# Designing a nanobody against a death-on-curing family toxin

The target is a type II toxin-antitoxin system death-on-curing family toxin from Roseobacteraceae, possibly just one domain of it.

Target sequence: MPYSLPEDFTEVYFLGEEDVVSIHDNFALKTGGRPGMLKKDDLLSAIGRPEQAALYDENADLILIAAYYWHGISTSHGFVDGNKRTGLLAGIVFLGLNDVGFNMPENEPGEMVNGWMERGEFTLERLDAYLREHCFVMDQEQA

Starting nanobody, numbered sequentially along the chain: QVQLQESGGGLVQPGGSLRLSCAASGTDSVPLLMGWYRQAPGKERELVASILISGTAKYAESVEGRFTISRDNVKNTLYLQMNSLKPEDTAMYYCRDFPFHSWGQGTQVTVSS

Co-folded model of the target and the binder:
């Protein structure tokens, strides 16, 4: 199982508030949007859920945890703008910290995400499936 | 595309120190996650340390306490301070920019008496 969690979770690197804020401030607003935080407590709750999932969700692996970051941050309204992009990037960065690579499409999935939200399909299951389609184990060489 | 150039390798005695640098160019964006990997002859490439744009760092157990990763986001440069070097640290050291999977050319570190 290439994405399995270790039995002792001390080997998993989780993101904190400063990590997510840095992703937001340096990347999520590149296409425009207002800076700043709106609902800090909601953001902190969203950042905490992936670690809780690792402890209590029997189906959790590294991909599902990344989906928790993506979903939770995207729906948290923690930032004034850029919540969806920050969520995606947080998931991808979490994966990279834990030696899972992600093949970034030339076009980010922004329209796809908007479509999912309009149809009520922005779910952990959908995000998990998307990430699994694009991920690979990083100890494989890529040229 | 991002281009990565490592420097700072060399020959050093056990117990010595080296500081590796990796300059990133060819992009307007500051990399989200950067890391140092190493590969010794006959072995697979392994993670040495990685660092987020925030400064949060992760270390392989074999180097923890001896190596320090850092980054300068203004210069787009990644560093690895290596102290208390051992013969087992001998390897080609590579810089990496995630998620784009760019690798540098590598810089050789040799620890030998």
């Amino acid at each position: 199982m290439p994405y399995s969690l270790p039995e002792d979770f001390t080997e998993v690197y989780f993101l904190g508030e400063e990590d997510v804020v840095s992703i937001h401030d340096n990347f999520a607003l590149k296409t425009g949007g207002r800076p700043g935080m709106l609902k800090k407590d909601d953001l902190l709750s969203a950042i905490g859920r992936p670690e809780q999932a690792a402890l209590y969700d029997e189906n959790a692996d590294l991909i599902l945890i990344a989906a928790y970051y993506w979903h939770g941050i995207s729906t948290s309204h923690g930032f004034v703008d850029g919540n969806k992009r920050t969520g995606l990037l947080a998931g991808i960065v979490f994966l990279g910290l834990n030696d899972v690579g992600f093949n970034m499409p030339e076009n980010e999935p922004g329209e796809m995400v908007n479509g999912w939200m309009e149809r009520g399909e922005f779910t952990l299951e959908r995000l998990d499936a998307y990430l699994r389609e694009h991920c690979f184990v990083m100890d494989q060489e890529q040229a | 595309q991002v281009q990565l150039q490592e420097s700072g390798g060399g020959l050093v005695q056990p117990g010595g120190s080296l500081r590796l640098s990796c300059a990133a160019s060819g992009t307007d964006s500051v990399p989200l996650l950067m890391g140092w990997y190493r590969q010794a002859p006959g072995k697979e490439r392994e993670l040495v340390a990685s660092i987020l744009i925030s400064g949060t760092a992760k270390y392989a157990e074999s180097v923890e306490g001896r190596f320090t990763i850092s980054r300068d986001n203004v210069k787009n440069t990644l560093y690895l301070q290596m102290n208390s070097l051992k013969p087992e640290d001998t390897a080609m050291y590579y810089c990496r920019d995630f998620p784009f999977h760019s690798w540098g050319q590598g810089t050789q570190v040799t620890v030998s008496s």

All structures and effects on binding here are computed from a model of the interface, not measured.

## L52F + F98L

Is predicted binding better after L52F + F98L? No, it is far worse than for the parent, the best design so far.

In the parent, L52 in CDR2 rests against the target's D19 and V93, while F98 in CDR3 covers the target's I92, G96, G101 and M138. The mutant cannot be placed on the target with confidence. A ring may crowd position 52, or leucine may cover too little at 98, but the pair cannot tell us which.

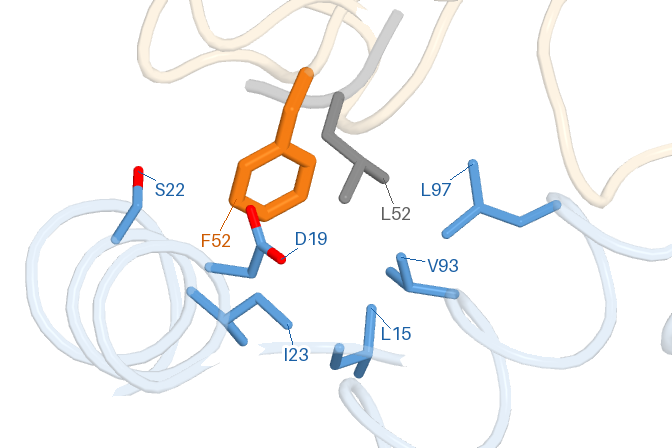
L52F near the target's D19, V93 and L97, with the old side chain in gray, the new one in orange and target residues in blue. Dashes in these pictures mark polar contacts in a single prediction; a bond that most other predictions lack is treated as absent in the text.

## D28W + S54H

What is the expected affinity change for D28W + S54H? A large decrease.

D28 in CDR1 only grazes the target's K30, whereas S54 in CDR2 sits against the target's E18 and hydrogen-bonds to its D19. The mutant has no reliable modelled position. A small hydroxyl suits a close approach to a carboxylate, and histidine may not fit, though trading an acid for tryptophan near a lysine could also hurt.

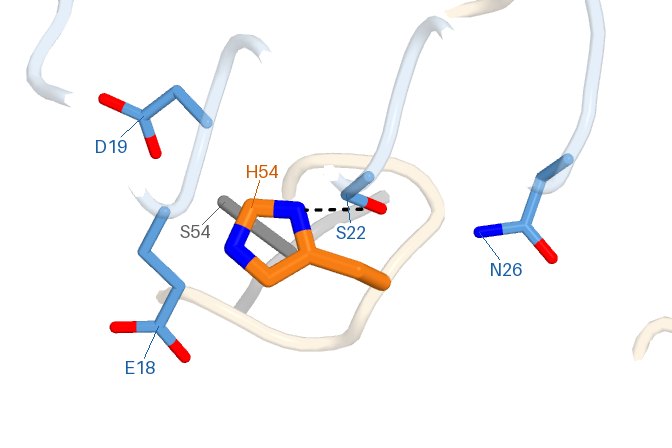
S54H with the target's E18, D19 and S22.

## F98Y

Would F98Y tighten or loosen the modelled grip on the target? Tighten it.

Tyrosine keeps the ring's contacts with the target's I92, G96 and G101, gives up M138, and adds hydrogen bonds to the backbone of G96 and V100. The binder's P99 also settles against the target's M104. Glycines leave the backbone accessible, so a flat ring with a polar tip plausibly suits this surface. F98Y becomes the parent.

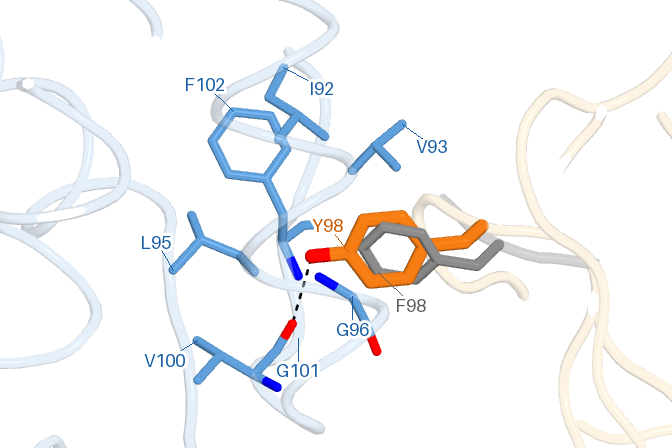
F98Y with the target's I92, G96, V100 and G101.

## L33R + L52W

Does L33R + L52W improve predicted binding? No, it falls sharply.

L33 in CDR1 lies on the target's G96 and L97, and L52 on the target's D19 and V93. With both replaced, the model finds no convincing arrangement. Arginine brings a charge to a nonpolar patch and tryptophan adds considerable bulk, so either could be responsible.

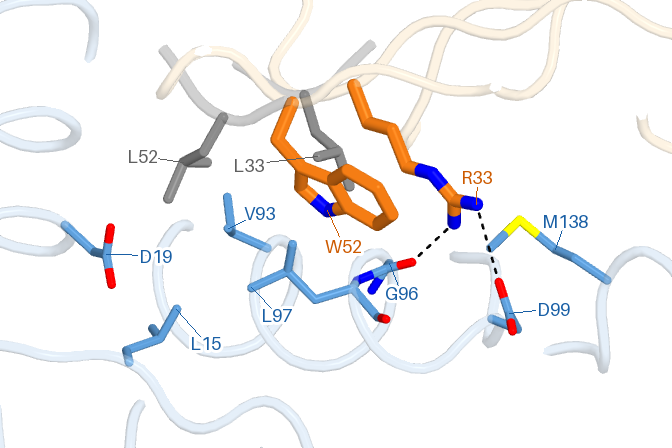
L33R + L52W with the target's D19, V93, G96 and L97.

## L32D + L52Y

How is affinity expected to change with L32D + L52Y? It drops steeply.

The parent's L32, in CDR1, nestles among the target's I23, F27, L89 and V93, and L52 again meets D19 and V93. The mutant's placement is too uncertain to read contacts from. Burying aspartate among hydrophobic side chains is usually costly. Every aromatic residue tried at 52 has also fared badly, though always alongside another mutation.

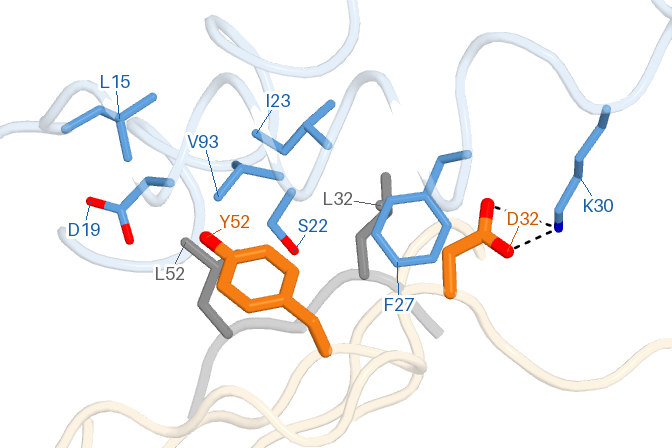
L32D + L52Y with the target's D19, I23, F27 and V93.

## V30L + P99L

Should V30L + P99L strengthen or weaken the predicted hold? Strengthen it.

Position 30 in CDR1 only brushes the target's F27, whether valine or leucine. In CDR3, P99 packs against the target's F102 and M104, while L99 makes just light contact with those residues and I92. The contacts do not explain the gain, and neither mutation can claim it alone. Both pass into the parent.

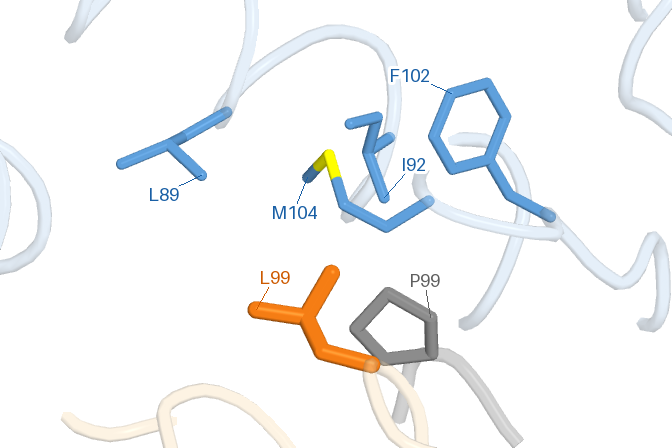
P99L with the target's I92, F102 and M104.

## P31I + L33I

Is binding predicted to be better after P31I + L33I? No, much worse.

Position 31 in CDR1 skims the target's F27 before and after. I33 keeps leucine's contact with the target's G96 and adds V93, and the binder's L52 reaches L97. However, Y98 loses its packing on the target's I92 and its hydrogen bonds to the G96 and V100 backbone. Isoleucine branches closer to the main chain than leucine, which may disturb the fit of nearby CDR3, though P31I could contribute.

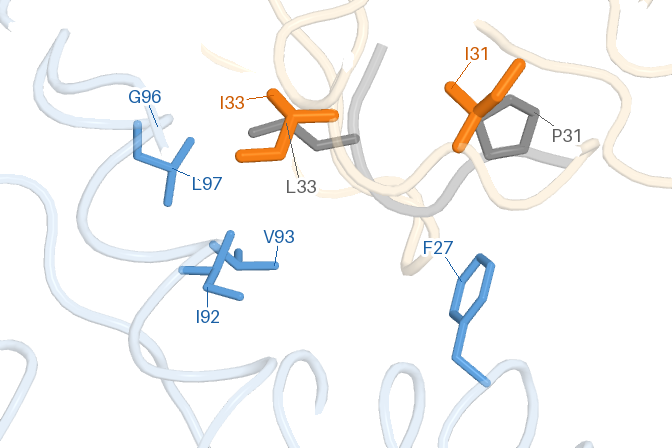
P31I + L33I with the target's F27, V93 and G96.

## S29E + L33N

What should happen to computed affinity with S29E + L33N? A large decrease.

In CDR1, E29 turns serine's hydrogen bond with the target's K30 into a salt bridge. N33 touches the target's L97 instead of G96. The binder's R96 and H101 gain packing, but L52 leaves the target's V93, K58 loses its salt bridge to D99, and Y98 leaves I92. A polar amide on this nonpolar patch may cost more than a salt bridge at the edge can repay.

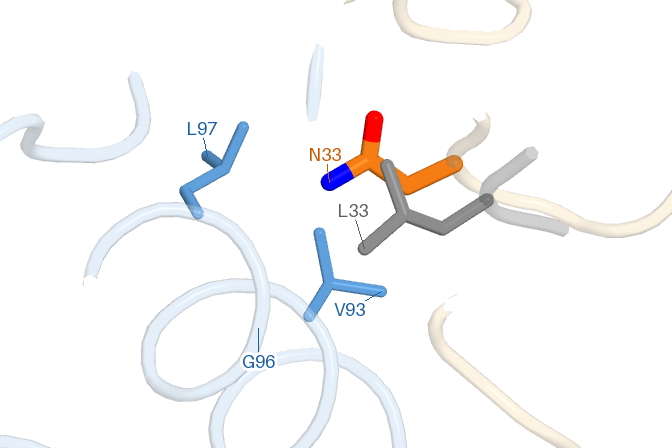
L33N with the target's V93, G96 and L97.

## L30Y + L33W

Would L30Y + L33W tighten or loosen the predicted grip? Loosen it considerably.

Locally, both rings add contact: Y30 packs properly against the target's F27, and W33 spans G96 and L97. Yet the binder's K58 loses its salt bridge to the target's D99, and Y98 loses both I92 and its hydrogen bond to G96. Tryptophan may prop the surfaces apart. Since similarly sized and polar replacements also accompany losses, position 33 seems to depend on leucine's shape as well as its hydrophobicity.

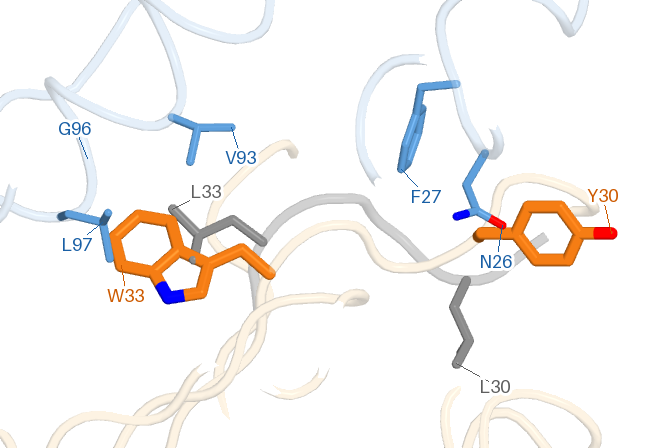
L30Y + L33W with the target's F27, G96 and L97.

## L32G + I53F

Is modelled binding better after L32G + I53F? No, it is far poorer.

Glycine gives up L32's packing among the target's I23, F27, L89 and V93, leaving only a faint touch on F27. In CDR2, F53 keeps isoleucine's contacts with the target's N26 and F27 but drops S22. The binder's Y98 also loses I92 and a hydrogen bond to the F102 backbone. Emptying the hydrophobic site at 32 is a likely cause, although it is not tested alone.

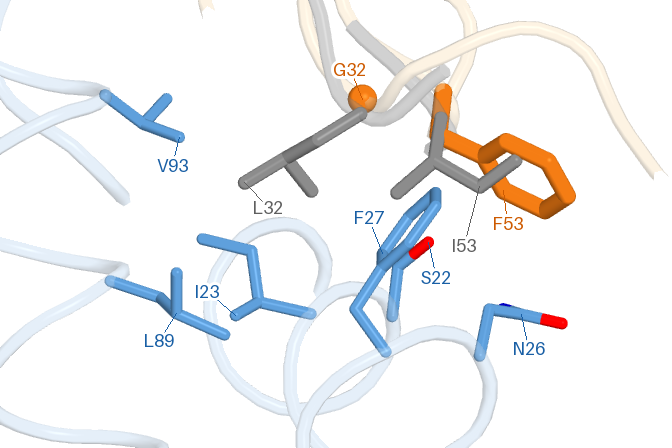
L32G + I53F with the target's I23, N26, F27, L89 and V93.

## P31L

What is the expected affinity change for P31L? An increase.

Proline just reaches the target's F27, and leucine makes no consistent contact at all. The neighbours shift instead: the backbone of S29 hydrogen-bonds to the target's K30, L30 packs against F27, and L32 meets N26, while L32 and I53 let go of F27. Removing proline's constraint may let CDR1 settle differently. The earlier P31I also removes it, so that mutant's loss may lie with L33I or with isoleucine's branching. P31L joins the parent.

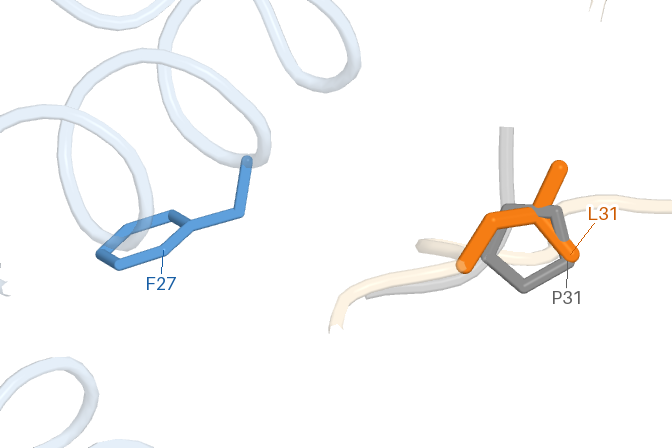
P31L with the target's F27.

## Y98R

Would Y98R tighten or loosen the computed grip? Neither, likely.

In this parent, Y98 rests on the target's G96 and M138. Arginine retains M138, hydrogen-bonds to the G96 backbone and forms a salt bridge with the target's D99. The binder's L99 also gains packing on I92 and V93. Like tyrosine, arginine has a flat, hydrogen-bonding end, which may be why it can stand in. The extra contacts bring no clear benefit, and the parent keeps Y98.

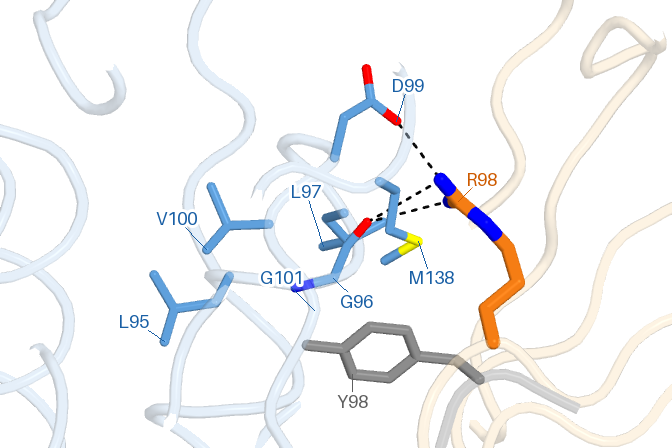
Y98R with the target's G96, D99 and M138.

## H101N

Is predicted binding better after H101N? Not better; about the same.

H101 in CDR3 hydrogen-bonds to the backbone of the target's F102 and packs against F136. Asparagine only brushes F136 and E141. Elsewhere, the binder's L30 backbone gains a hydrogen bond to the target's N26, while L52 loses V93 and R96 loses a salt bridge to E141. Histidine's contacts therefore seem dispensable here, but with nothing gained overall, H101 stays.

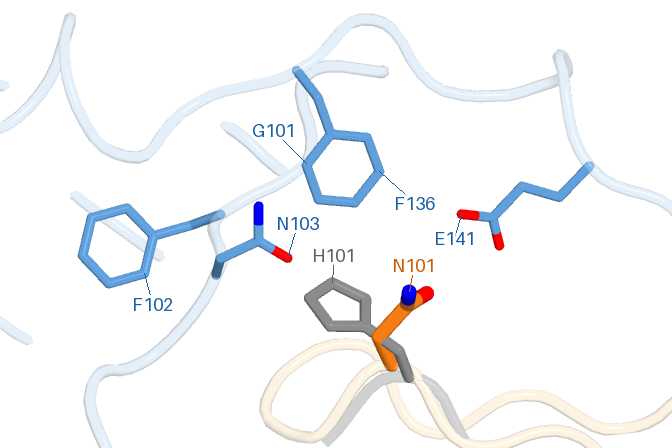
H101N with the target's F102, F136 and E141.

## L30S + K58W

How is affinity expected to respond to L30S + K58W? With a large decrease.

K58 in CDR2 does several jobs: it lies along the target's Y13 and L97, hydrogen-bonds to the L97 backbone and pairs with D99. Tryptophan packs on D19 and L97 but makes neither polar interaction. Meanwhile, S30 gives up most of leucine's contact with the target's F27. The binder's L32 and I53 return to F27, but L32 leaves I23 and N26, and S29 loses its bond to K30. Losing lysine's charge probably matters, though the CDR1 rearrangement may too.

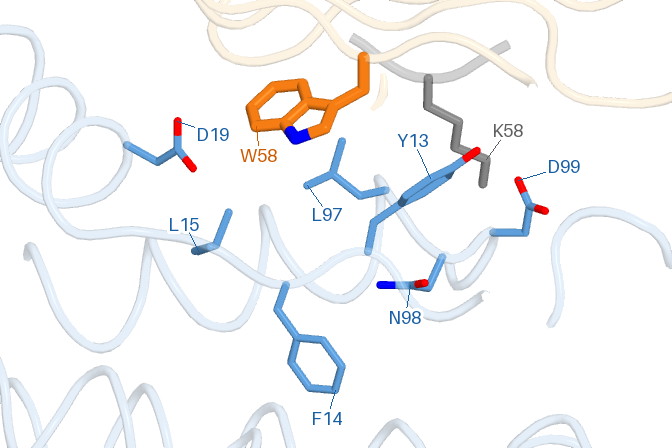
K58W with the target's Y13, D19, L97 and D99.

## L30I + H101Y

Does L30I + H101Y firm up or relax the modelled hold? It relaxes it.

Y101 preserves histidine's backbone hydrogen bond and F136 contact, and adds packing on the target's G101 and F102. I30, however, only grazes the target's N26 and F27. The binder's L32 loses N26, and the backbone hydrogen bond to the target's K30 passes from S29 to D28. The weakened contacts point toward CDR1, but H101Y cannot be cleared without a test of its own.

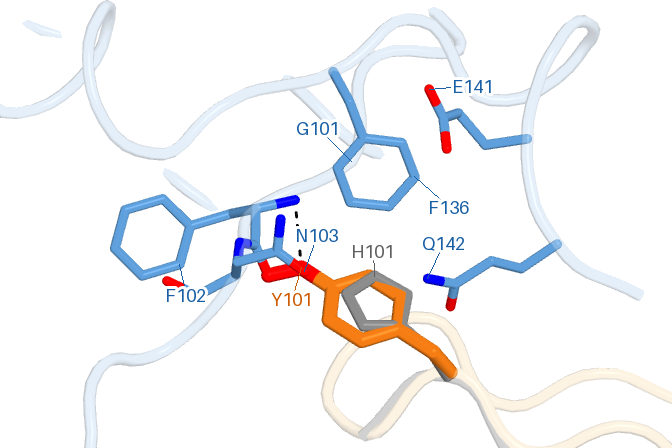
H101Y with the target's G101, F102 and F136.

## L52V + R96Y

Is predicted binding better after L52V + R96Y? Better, yes.

V52 keeps leucine's contacts with the target's V93 and L97 but withdraws from D19. In CDR3, Y96 exchanges arginine's salt bridge with the target's E141 for packing on M138. A shorter side chain may leave more room around the charged D19, consistent with the poor results for rings at 52, and aromatic rings often sit well against methionine. The credit cannot be divided, and both mutations are kept.

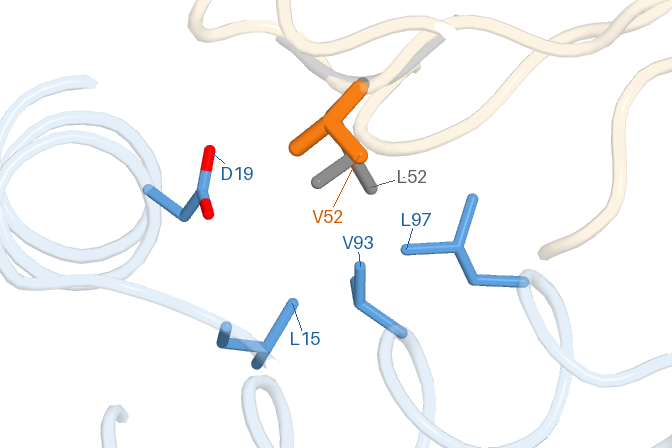
L52V with the target's D19, V93 and L97.

## The best design and what the target wants

The best design carries V30L + P31L + L52V + R96Y + F98Y + P99L. Its interface is modelled with confidence, and its predicted binding is far better than the starting nanobody's.

Final sequence: QVQLQESGGGLVQPGGSLRLSCAASGTDSLLLLMGWYRQAPGKERELVASIVISGTAKYAESVEGRFTISRDNVKNTLYLQMNSLKPEDTAMYYCYDYLFHSWGQGTQVTVSS

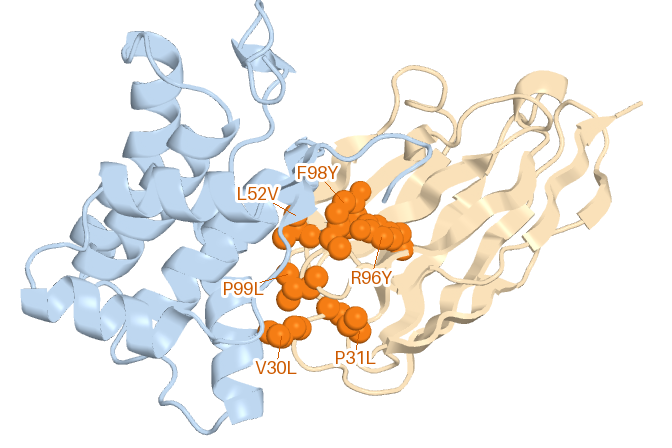
The final complex, with the target in pale blue, the binder in pale orange and side chains that differ from the start as orange spheres.

The predictions favor modestly sized aliphatic side chains on the target's helices. The binder's L32 meets I23, N26, L89 and V93, L33 covers G96 and L97, V52 meets V93 and L97, and I53 lies along S22, I23 and N26.

Around that core, the favored designs keep polar partners for the target's charges. The binder's S54 and T56 hydrogen-bond to D19, K58 pairs with D99 and bonds to the L97 backbone, and D28 ends up paired with K30.

In CDR3, the predictions favor tyrosine over phenylalanine at 98, on the target's G96 and M138, with arginine about as good. Y96 also rests on M138, while position 101 accepts histidine or asparagine. Leucine is favored over proline at 31, apparently for loop shape, and is carried at 30 and 99 on the strength of a joint gain.

The predictions disfavor rings at 52, aspartate or glycine at 32, every replacement tried at 33, histidine at 54 and tryptophan at 58. All of these come from double mutants, so they are cautions rather than individual verdicts. Extra contact at one residue counts for little when the rest of the modelled interface loosens.